The target is glutamate 5-kinase from Gammaproteobacteria, shown as what may be only one domain: MKIDKTLVVKFGTSTLTQGSAKLNLPHMIDIVRQLAQLHQAGFRLVIVTSGAIAAGRHYLNHPQLPPTIASKQLLAAVGQSQLIQTWEKLFAIYDIHIGRFY

The starting design is a minibinder of 78 residues: SNIFVKVFNFGDIIIILISDEEFDDEYIKKIIKKIIKKFAGDDDDDDDDFNEKDFFEGIDEDDIMKIVKKIIKELLNQ

Backbone model:
């Protein structure tokens, strides 16, 4: 009997930045290496990732913005592509392509 | 072998599904609904039979990575 194995993993902003002002690429490299090994072992992966606001803030060179919902929406809109692009570059090492949408 | 990927954007949260099997649409909707309720603050909580505790209980970022590392070590040593 074959058992379907699904893993739900969540990465918050602090995990992805490791306390810095930008995404921690070395840490994300290690995360993706482990996730790719699990996928190769037959696990279905559900990855819940945050960090779009932090990525957007870094991409825009830490702008002085009012602490409003509109500012966070702007940062998230900019940072979504940066965050997805970061994940795509790392997963592509293992021939997993996530950046092909829209 | 084929790799199936779906990506969903919800502002600061992105959900990435990776599988070597095609996704069942009802499964995806159920998972996405549970994740959105968990992360976005539950404003639509009129389903008392839904047990989010079973889905996310005892799982956080650090615990998940410890479990993942343990599973990988066991599988690779076999």
């Amino acid at each position: 009997m074959k058992i379907d194995k699904t893993l739900v993993v969540k990465f918050g902003t602090s995990t992805l930045t490791q306390g810095s002002a930008k995404l921690n690429l070395p840490h994300m490299i290690d995360i993706v290496r482990q996730l790719a090994q699990l996928h190769q072992a037959g696990f279905r992966l559900v990855i819940v990732t945050s960090g779009a606001i932090a990525a957007g803030r870094h991409y825009l060179n830490h702008p002085q913005l009012p602490p409003t919902i509109a500012s966070k929406q702007l940062l998230a809109a900019v940072g979504q592509s940066q965050l997805i692009q970061t994940w795509e570059k790392l997963f592509a090492i293992y021939d997993i392509h996530i950046g092909r949408f829209y | 072998s084929n790799i199936f990927v779906k990506v969903f954007n919800f502002g600061d949260i992105i959900i990435i599904l990776i599988s070597d099997e095609e996704f069942d649409d009802e499964y995806i909707k159920k998972i996405i609904k549970k994740i959105i309720k968990k992360f976005a603050g539950d404003d639509d909580d009129d389903d008392d039979d839904f047990n989010e505790k079973d889905f996310f209980e005892g799982i956080d970022e650090d615990d998940i990575m410890k479990i993942v590392k343990k599973i990988i070590k066991e599988l690779l040593n076999q």

The site centres on an exposed target strand running from Arg44 to Ser50. The binder's second strand pairs with it, its Ile14, Ile16 and Ile18 making backbone hydrogen bonds to target Thr49, Ile47 and Leu45. On one face of this shared sheet, binder side chains meet the target's Ile84, Trp87, Phe91, Ile96 and Ile98. On the other, the binder's helices cover target Val8, Val46 and Val48.

Nothing here was measured: all structures and binding effects are computed. Each candidate carries edits to the binder and is compared with the parent, the best design up to that point.

Ile59Leu/Glu61Asp is predicted to leave the binder about as potent as the parent. Neither original residue has a stable contact with the target. The binder settles a little differently and Leu59 grazes target Phe43, while Asp61 stays free. Conservative changes at the margin seem to matter little, and the parent is kept.

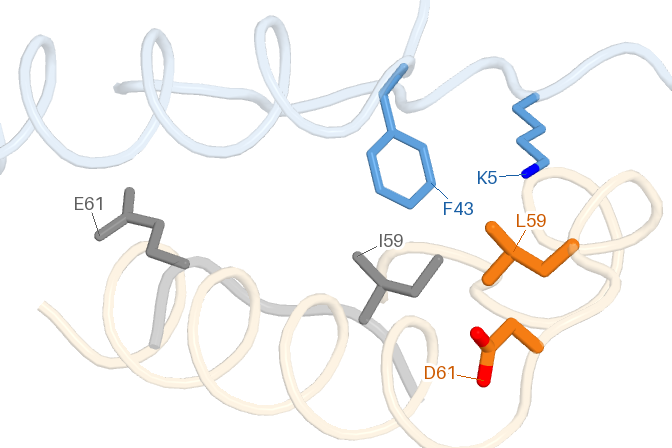
Ile59Leu/Glu61Asp near target Lys5 and Phe43, with the parent laid onto the new pose; in the close-ups, old side chains are gray, new ones orange and target residues blue. Here and below, any dashes link polar atoms that lie close in one sampled model; the discussion ignores those that don't recur across predictions.

The predicted affinity of Val7Asn/Glu21Asn comes out far behind the parent's. The binder's Val7 had rested against target Ile98, and its Glu21 had formed a salt bridge with target Arg44. The candidate cannot be placed reliably. An amide is a poor partner for a hydrocarbon surface, which may explain the loss, but the two edits cannot be separated.

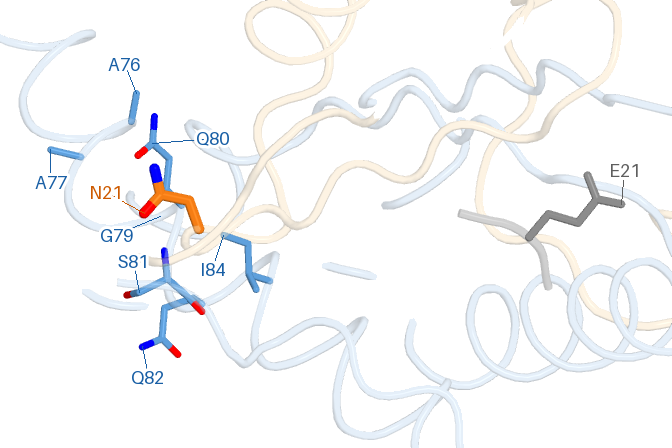
Glu21Asn laid onto the parent's pose, with target residues including Ala76, Gln80 and Ile84.

Asp12Leu/Lys38Asp pushes predicted binding sharply downward, and the binder's position becomes uncertain. In the parent, the loop residue Asp12 hydrogen-bonds to the backbone of target Ala52 and Ile53, something a leucine side chain cannot do. Binder Lys38 has no lasting contact, which makes Asp12 the likelier cause, although a charge reversal could also disturb the binder's own helix.

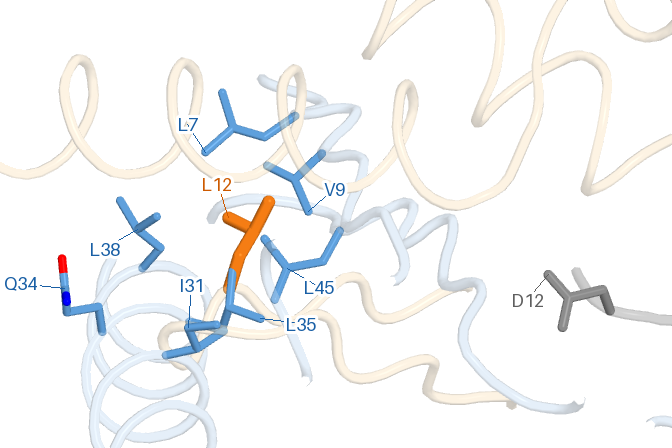
Asp12Leu laid onto the parent's pose, with target residues including Ile31, Leu35 and Leu38.

Should Phe56Gln/Ile64Met be adopted, the target is expected to be held more weakly. No dependable arrangement of the complex emerges. Binder Phe56 only brushed target Val8 and Ile64 had no consistent partner, so the contacts do not explain the result.

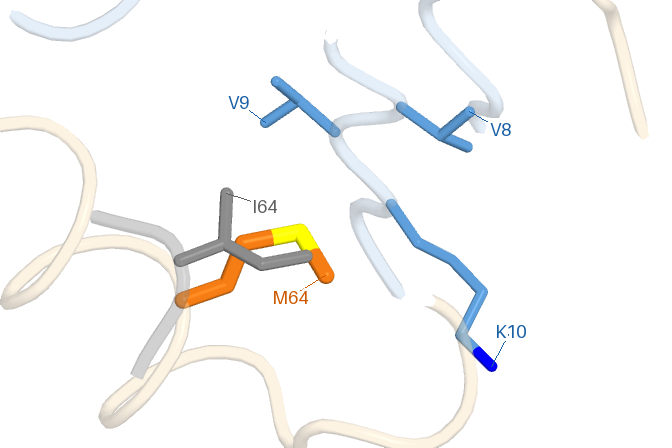
Ile64Met beside target Val8, Val9 and Lys10.

With Ile14Lys/Glu22Arg, modelled affinity falls, and the binding geometry is left in doubt. Binder Ile14 lay against target Thr49, Leu83 and Ile84, whereas Glu22 just reached target Arg44. A lysine charge would be costly in that largely nonpolar recess, and an arginine could repel Arg44. Either effect may contribute.

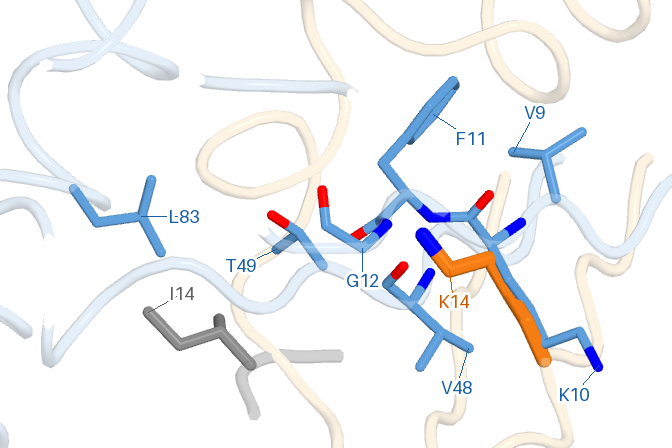
Ile14Lys laid onto the parent's pose, with target residues including Val48, Thr49 and Leu83.

For Ile13Val/Leu17Ile/Glu61Asp, the computed consequence for complex formation is no real difference. Binder Val13 skims target Val48, Thr49 and Ser50 just as isoleucine did. Ile17 keeps the contact with target Val46 and adds one with Arg44, and Asp61 remains unengaged. Side chains branched at the beta carbon suit a strand, and these appear tolerated, but the parent stays.

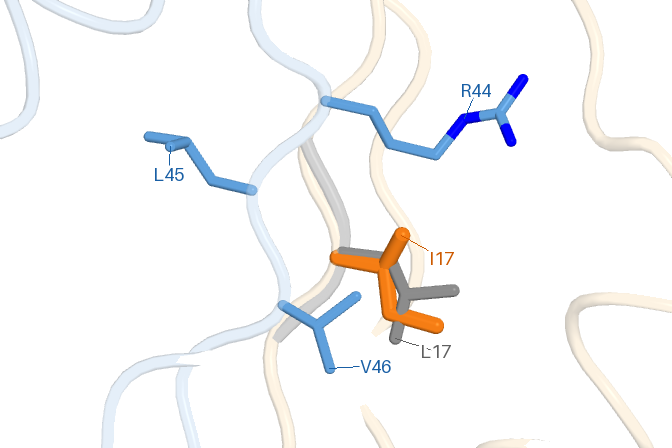
Leu17Ile beside target Arg44, Leu45 and Val46.

Ile18Val/Phe55Asn may render the binder far less potent, according to a prediction that finds no convincing placement for it. Binder Ile18 had nestled among target His39, Leu45, Phe91 and Ile96, and Phe55 had covered target Val8. The edits remove nonpolar surface from both faces of the shared sheet at once, a plausible reason for so large a loss.

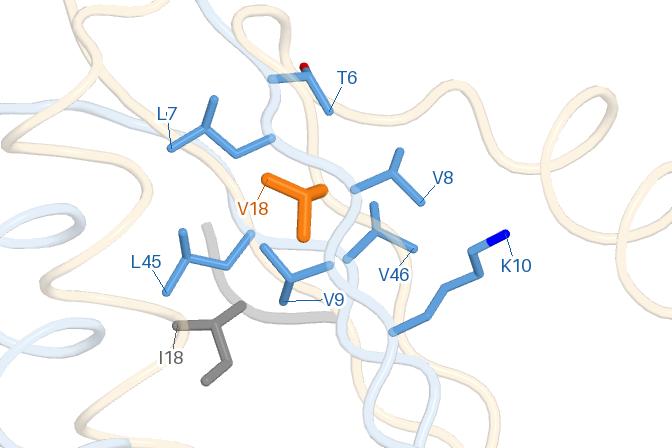
Ile18Val laid onto the parent's pose, with target residues including Val8, Leu45 and Val46.

Set against the parent, Ile13Leu/Phe23Asn comes out behind in predicted affinity, with an unresolved binding mode. Binder Ile13 had only glancing contact with target Val48 to Ser50, and Phe23 had none that persisted. The interface gives no clear explanation, and the cause may lie within the binder's fold.

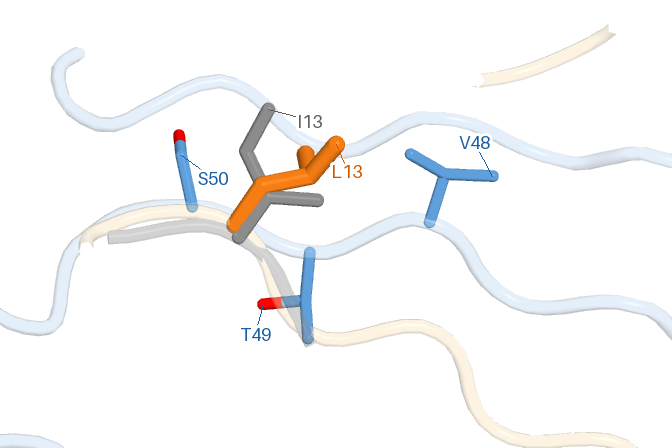
Ile13Leu beside target Val48, Thr49 and Ser50.

Val5Ile/Glu61Asp moves computed binding downward, and the complex is no longer well defined. The binder's Val5 had leaned on target Ile98. Because Glu61Asp has appeared in two candidates that matched the parent, suspicion falls on Val5Ile, whose extra carbon may not fit where the binder's first strand crosses the target.

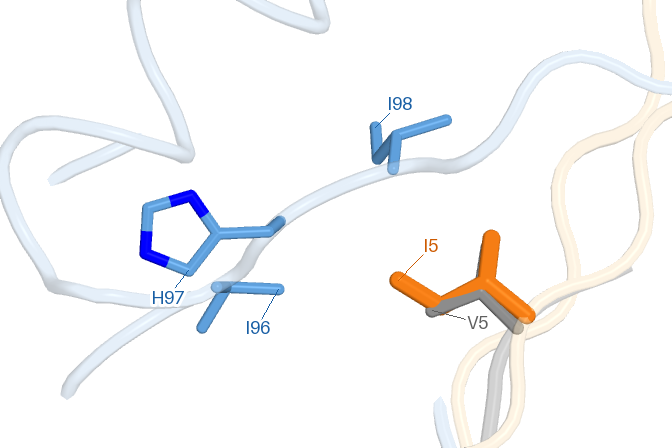
Val5Ile beside target Ile96, His97 and Ile98.

If Ile3Met/Ile14Leu is adopted, the target should, by prediction, be held about as tightly as before. Despite some movement of the binder, Met3 still meets target His39 and Ile96. Leu14 retains the backbone bond to target Thr49 and still lies against Thr49, Leu83 and Ile84. Both positions seem to accept another nonpolar shape, and the parent is unchanged.

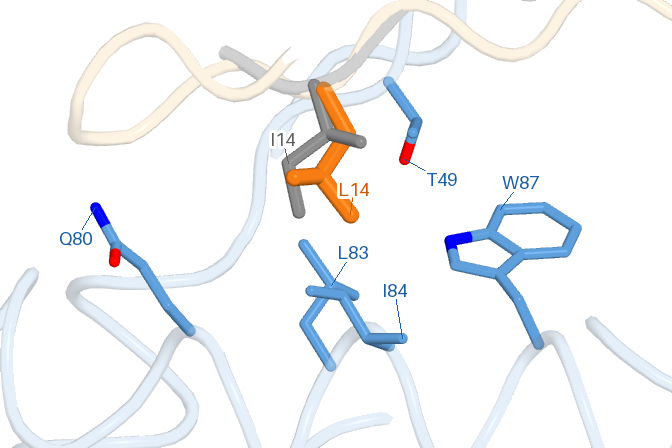
Ile14Leu among target Thr49, Gln80, Leu83, Ile84 and Trp87.

When the binder is modified by Asn9Pro/Leu17Ile, its predicted affinity rises. Binder Asn9 only grazed target Gln80 and Ile84, but Pro9 sits firmly against Gln80. Ile17 touches target Arg44 as well as Val46. As the binder readjusts, its Asp12 gains a backbone bond to target Ala52 and its Ile14 reaches Gln80, while its Ile18 slips off the side chain of target Leu45.

Leu17Ile was earlier part of a neutral candidate, so proline is the likelier contributor, perhaps by stiffening the approach to the turn that carries Asp12. Both edits pass into the new parent.

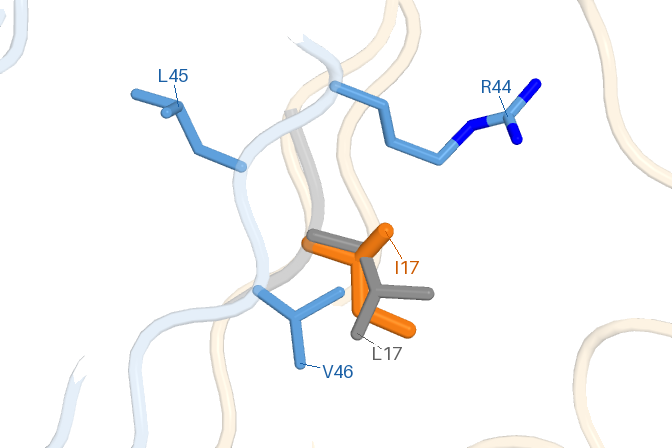
Leu17Ile with target Arg44, Leu45 and Val46.

Val7Glu/Ile14Ala brings a large predicted loss in complex formation, and no trustworthy structure for the pair. The binder's Val7 contacted target Ile98, and its Ile14 contacted target Thr49, Gln80, Leu83 and Ile84. One edit puts a charge against a nonpolar surface and the other removes bulk. This comparison cannot apportion the loss, though it is the second with a polar residue at position 7.

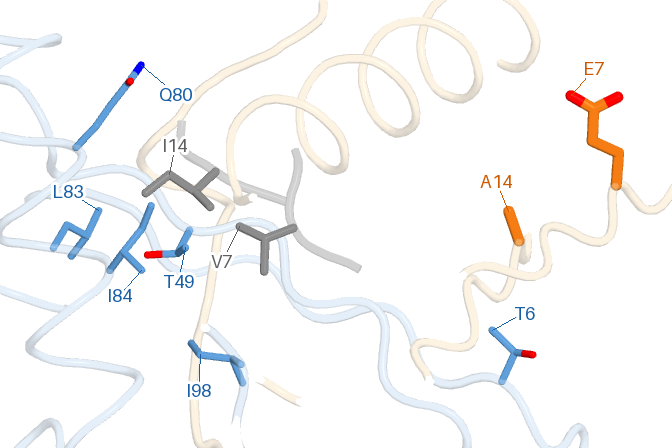
Ile14Ala and Val7Glu laid onto the parent's pose, with target residues including Thr49, Ile84 and Ile98.

Val5Trp/Asp12Glu is predicted to make the binder much less potent, and where it would sit is unclear. Tryptophan is far larger than the binder valine that met target Ile98. Glutamate keeps the charge of binder Asp12 but carries it one carbon farther out, possibly spoiling the bonds to the backbone of target Ala52 and Ile53. Both positions have now changed in two losing candidates, though never alone.

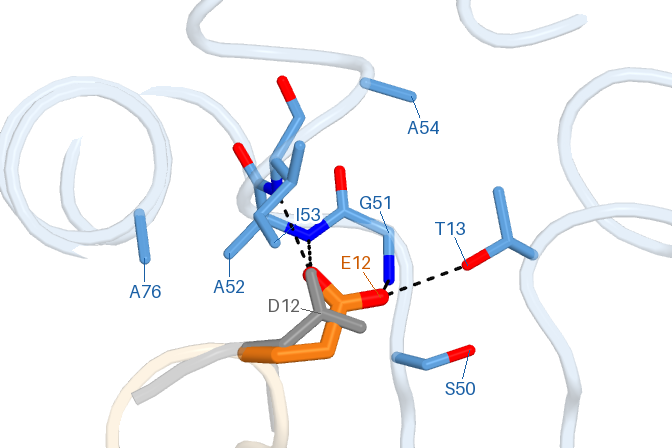
Asp12Glu near target residues including Gly51, Ala52 and Ile53.

The modelled affinity of Ile3Thr/Phe23Tyr/Leu76Phe comes out ahead of the parent's. Binder Thr3 keeps isoleucine's contacts with target His39 and Ile96 and adds a hydrogen bond to His39. Tyr23 hydrogen-bonds to target Arg44, which phenylalanine had only skimmed. Phe76 also lies against Arg44, where leucine had no regular contact. Hydroxyl groups and aromatic rings suit these partly exposed polar partners, although no single edit can be credited.

The binder also repositions. Its Ile18 regains target Leu45, its Asp54 bonds to target Gln73 and its Glu61 reaches target Lys10. In exchange, binder Ile17 loosens from Arg44 and Val46, and Ser19 loses its hydrogen bond to Arg44. This candidate becomes the parent.

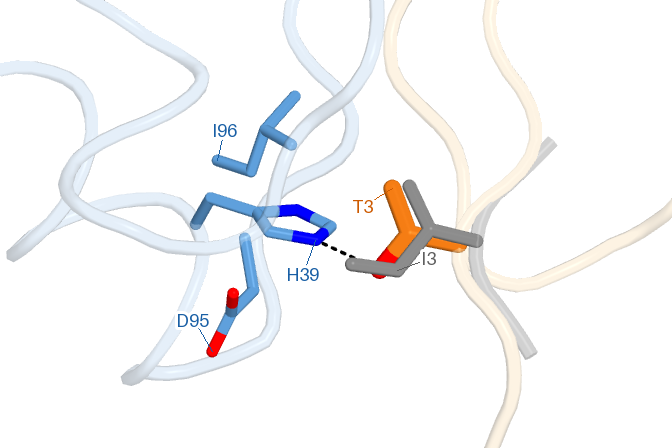
Ile3Thr beside target His39, Asp95 and Ile96.

Asp20Leu/Glu21Leu drives predicted binding steeply downward, leaving no credible placement. Binder Asp20 lightly touched target His39, and Glu21 was paired with target Arg44. The salt bridge is necessarily forfeited, but two adjacent leucines may also be ill suited to a loop that was polar, so the cause remains open.

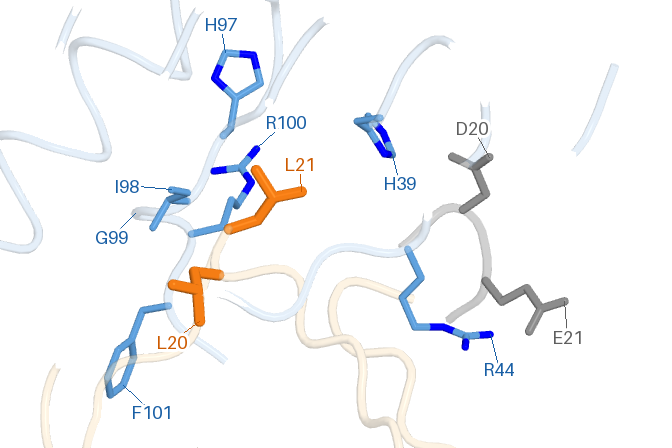
Glu21Leu and Asp20Leu laid onto the parent's pose, with target residues including His39, Arg44 and Arg100.

Should Ile14Ala/Glu21Lys be adopted, the target is predicted to be held more tightly. Binder Ala14 keeps the backbone bond to target Thr49 but gives up isoleucine's side-chain contacts, and Lys21 finds no partner in place of the salt bridge to target Arg44. Meanwhile, binder Ile13 gains a hydrogen bond from its backbone to target Gln80, and Ile16 comes against Thr49. A smaller residue may let the strands seat more closely, though the contacts only partly explain the gain.

Both edits are carried forward. In this parent, neither bulk at position 14 nor the salt bridge is essential. That points to Val7Glu in the earlier Val7Glu/Ile14Ala loss, and suggests that the losses involving Glu21 had causes beyond the broken ion pair.

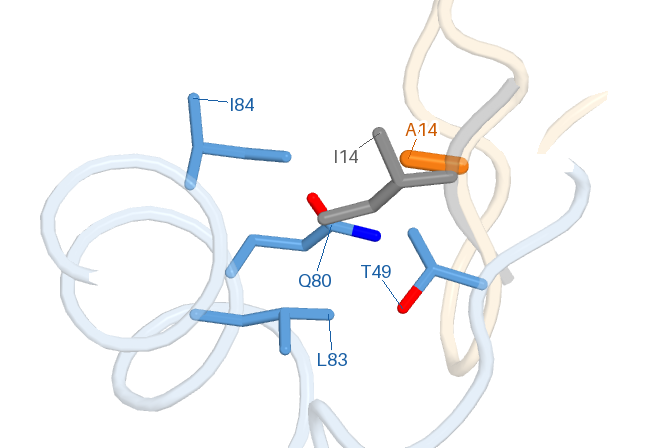
Ile14Ala beside target Thr49, Gln80, Leu83 and Ile84.

Ile17Met/Ile72Val raises the computed affinity. Binder Ile17 had been only loosely in touch with target Leu45 and Val46, whereas Met17 makes solid contact with Val46. Binder Val72 covers target Thr6, Val8 and Val46, as isoleucine did. Since both residues meet Val46, a longer, flexible side chain and a shorter neighbour may share that surface better. The pair joins the parent.

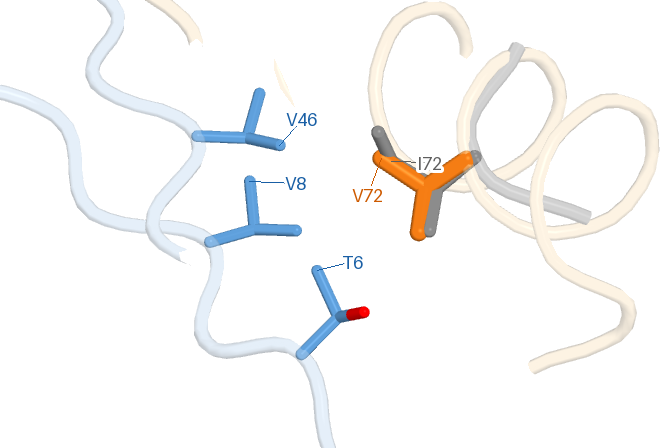
Ile72Val beside target Thr6, Val8 and Val46.

For Val7Glu/Asp20Arg, the predicted effect on complex formation is a large loss. In this parent, the binder's Val7 sits among target Ile84, Ile98 and Phe101, and glutamate retains only Ile84. Arg20 goes from aspartate's light touch on target His39 to hydrogen bonds with the backbone of His39 and Gln40. Elsewhere, binder Thr3, Val5 and Ile16 lose side-chain contact with target Ile96, His97 and Ile47, respectively. The new bonds apparently cannot make up for a loosened nonpolar patch.

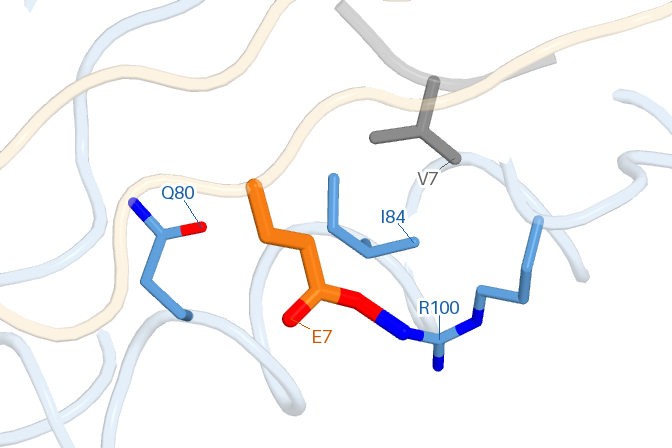
Val7Glu near target Gln80, Ile84 and Arg100, with the parent laid onto the new pose.

Val7Glu/Ile13Val is predicted to render the binder far less potent than the parent. Binder Glu7 leaves target Ile84, Ile98 and Phe101 for a salt bridge with target Arg100. Val13 keeps its backbone bond to target Gln80 but no longer rests on Ser50. The binder moves, so that its Ala14, Asp20 and Tyr23 gain contacts with target Ile84, Lys2 and Arg44, while its Thr3 and Val5 pull away from target His39, Ile96 and His97.

Ile13Val was tolerated in an earlier background, whereas every polar replacement of Val7 has accompanied a large predicted loss. Even a salt bridge seems a poor exchange for that nonpolar contact.

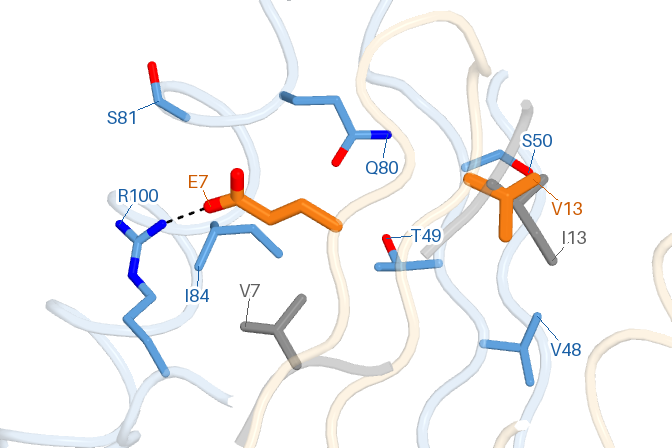
Val7Glu/Ile13Val near target residues including Ser50, Gln80, Ile84 and Arg100, with the parent laid onto the new pose.

The best design overall is the one produced by Ile17Met/Ile72Val. It differs from the start by Ile3Thr/Asn9Pro/Ile14Ala/Leu17Met/Glu21Lys/Phe23Tyr/Ile72Val/Leu76Phe and is predicted to bind far better, through a confidently modelled interface.

Its sequence is: SNTFVKVFPFGDIAIIMISDKEYDDEYIKKIIKKIIKKFAGDDDDDDDDFNEKDFFEGIDEDDIMKIVKKIVKELFNQ

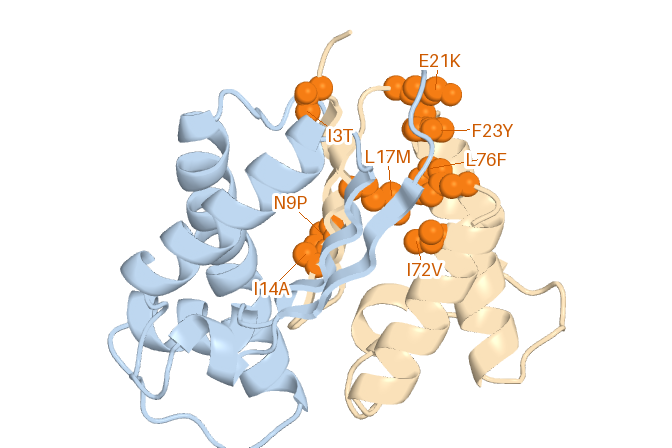
The whole final complex, with the target pale blue, the binder pale orange and the side chains that differ from the start as orange spheres.

The predictions favor a binder that extends the target's sheet, pairing its positions 14, 16 and 18 with target Thr49, Ile47 and Leu45. Alanine suffices at 14, while the isoleucines at 16 and 18 reach target Trp87 and Phe91, respectively. Next to them, the predictions favor compact valines at binder positions 5 and 7, over target Ile98. On the opposite face, the nonpolar binder residues Met17, Met65, Val68 and Val72 together cover target Val8, Val46 and Val48.

At the rim, the favored binder has proline at 9 against target Gln80, aspartate at 12 bonding to the backbone of target Ala52 and Ile53, and threonine at 3 for target His39. Its Tyr23 and Phe76 attend target Arg44, which does not appear to need an acidic partner.

The clearest thing to avoid is a polar or charged side chain at binder position 7. The predictions also count against enlarging Val5, replacing Asp12 or Asp20, placing lysine at 14, and trimming Ile18 together with Phe55. These warnings are less certain, because each of those changes was tested only alongside another.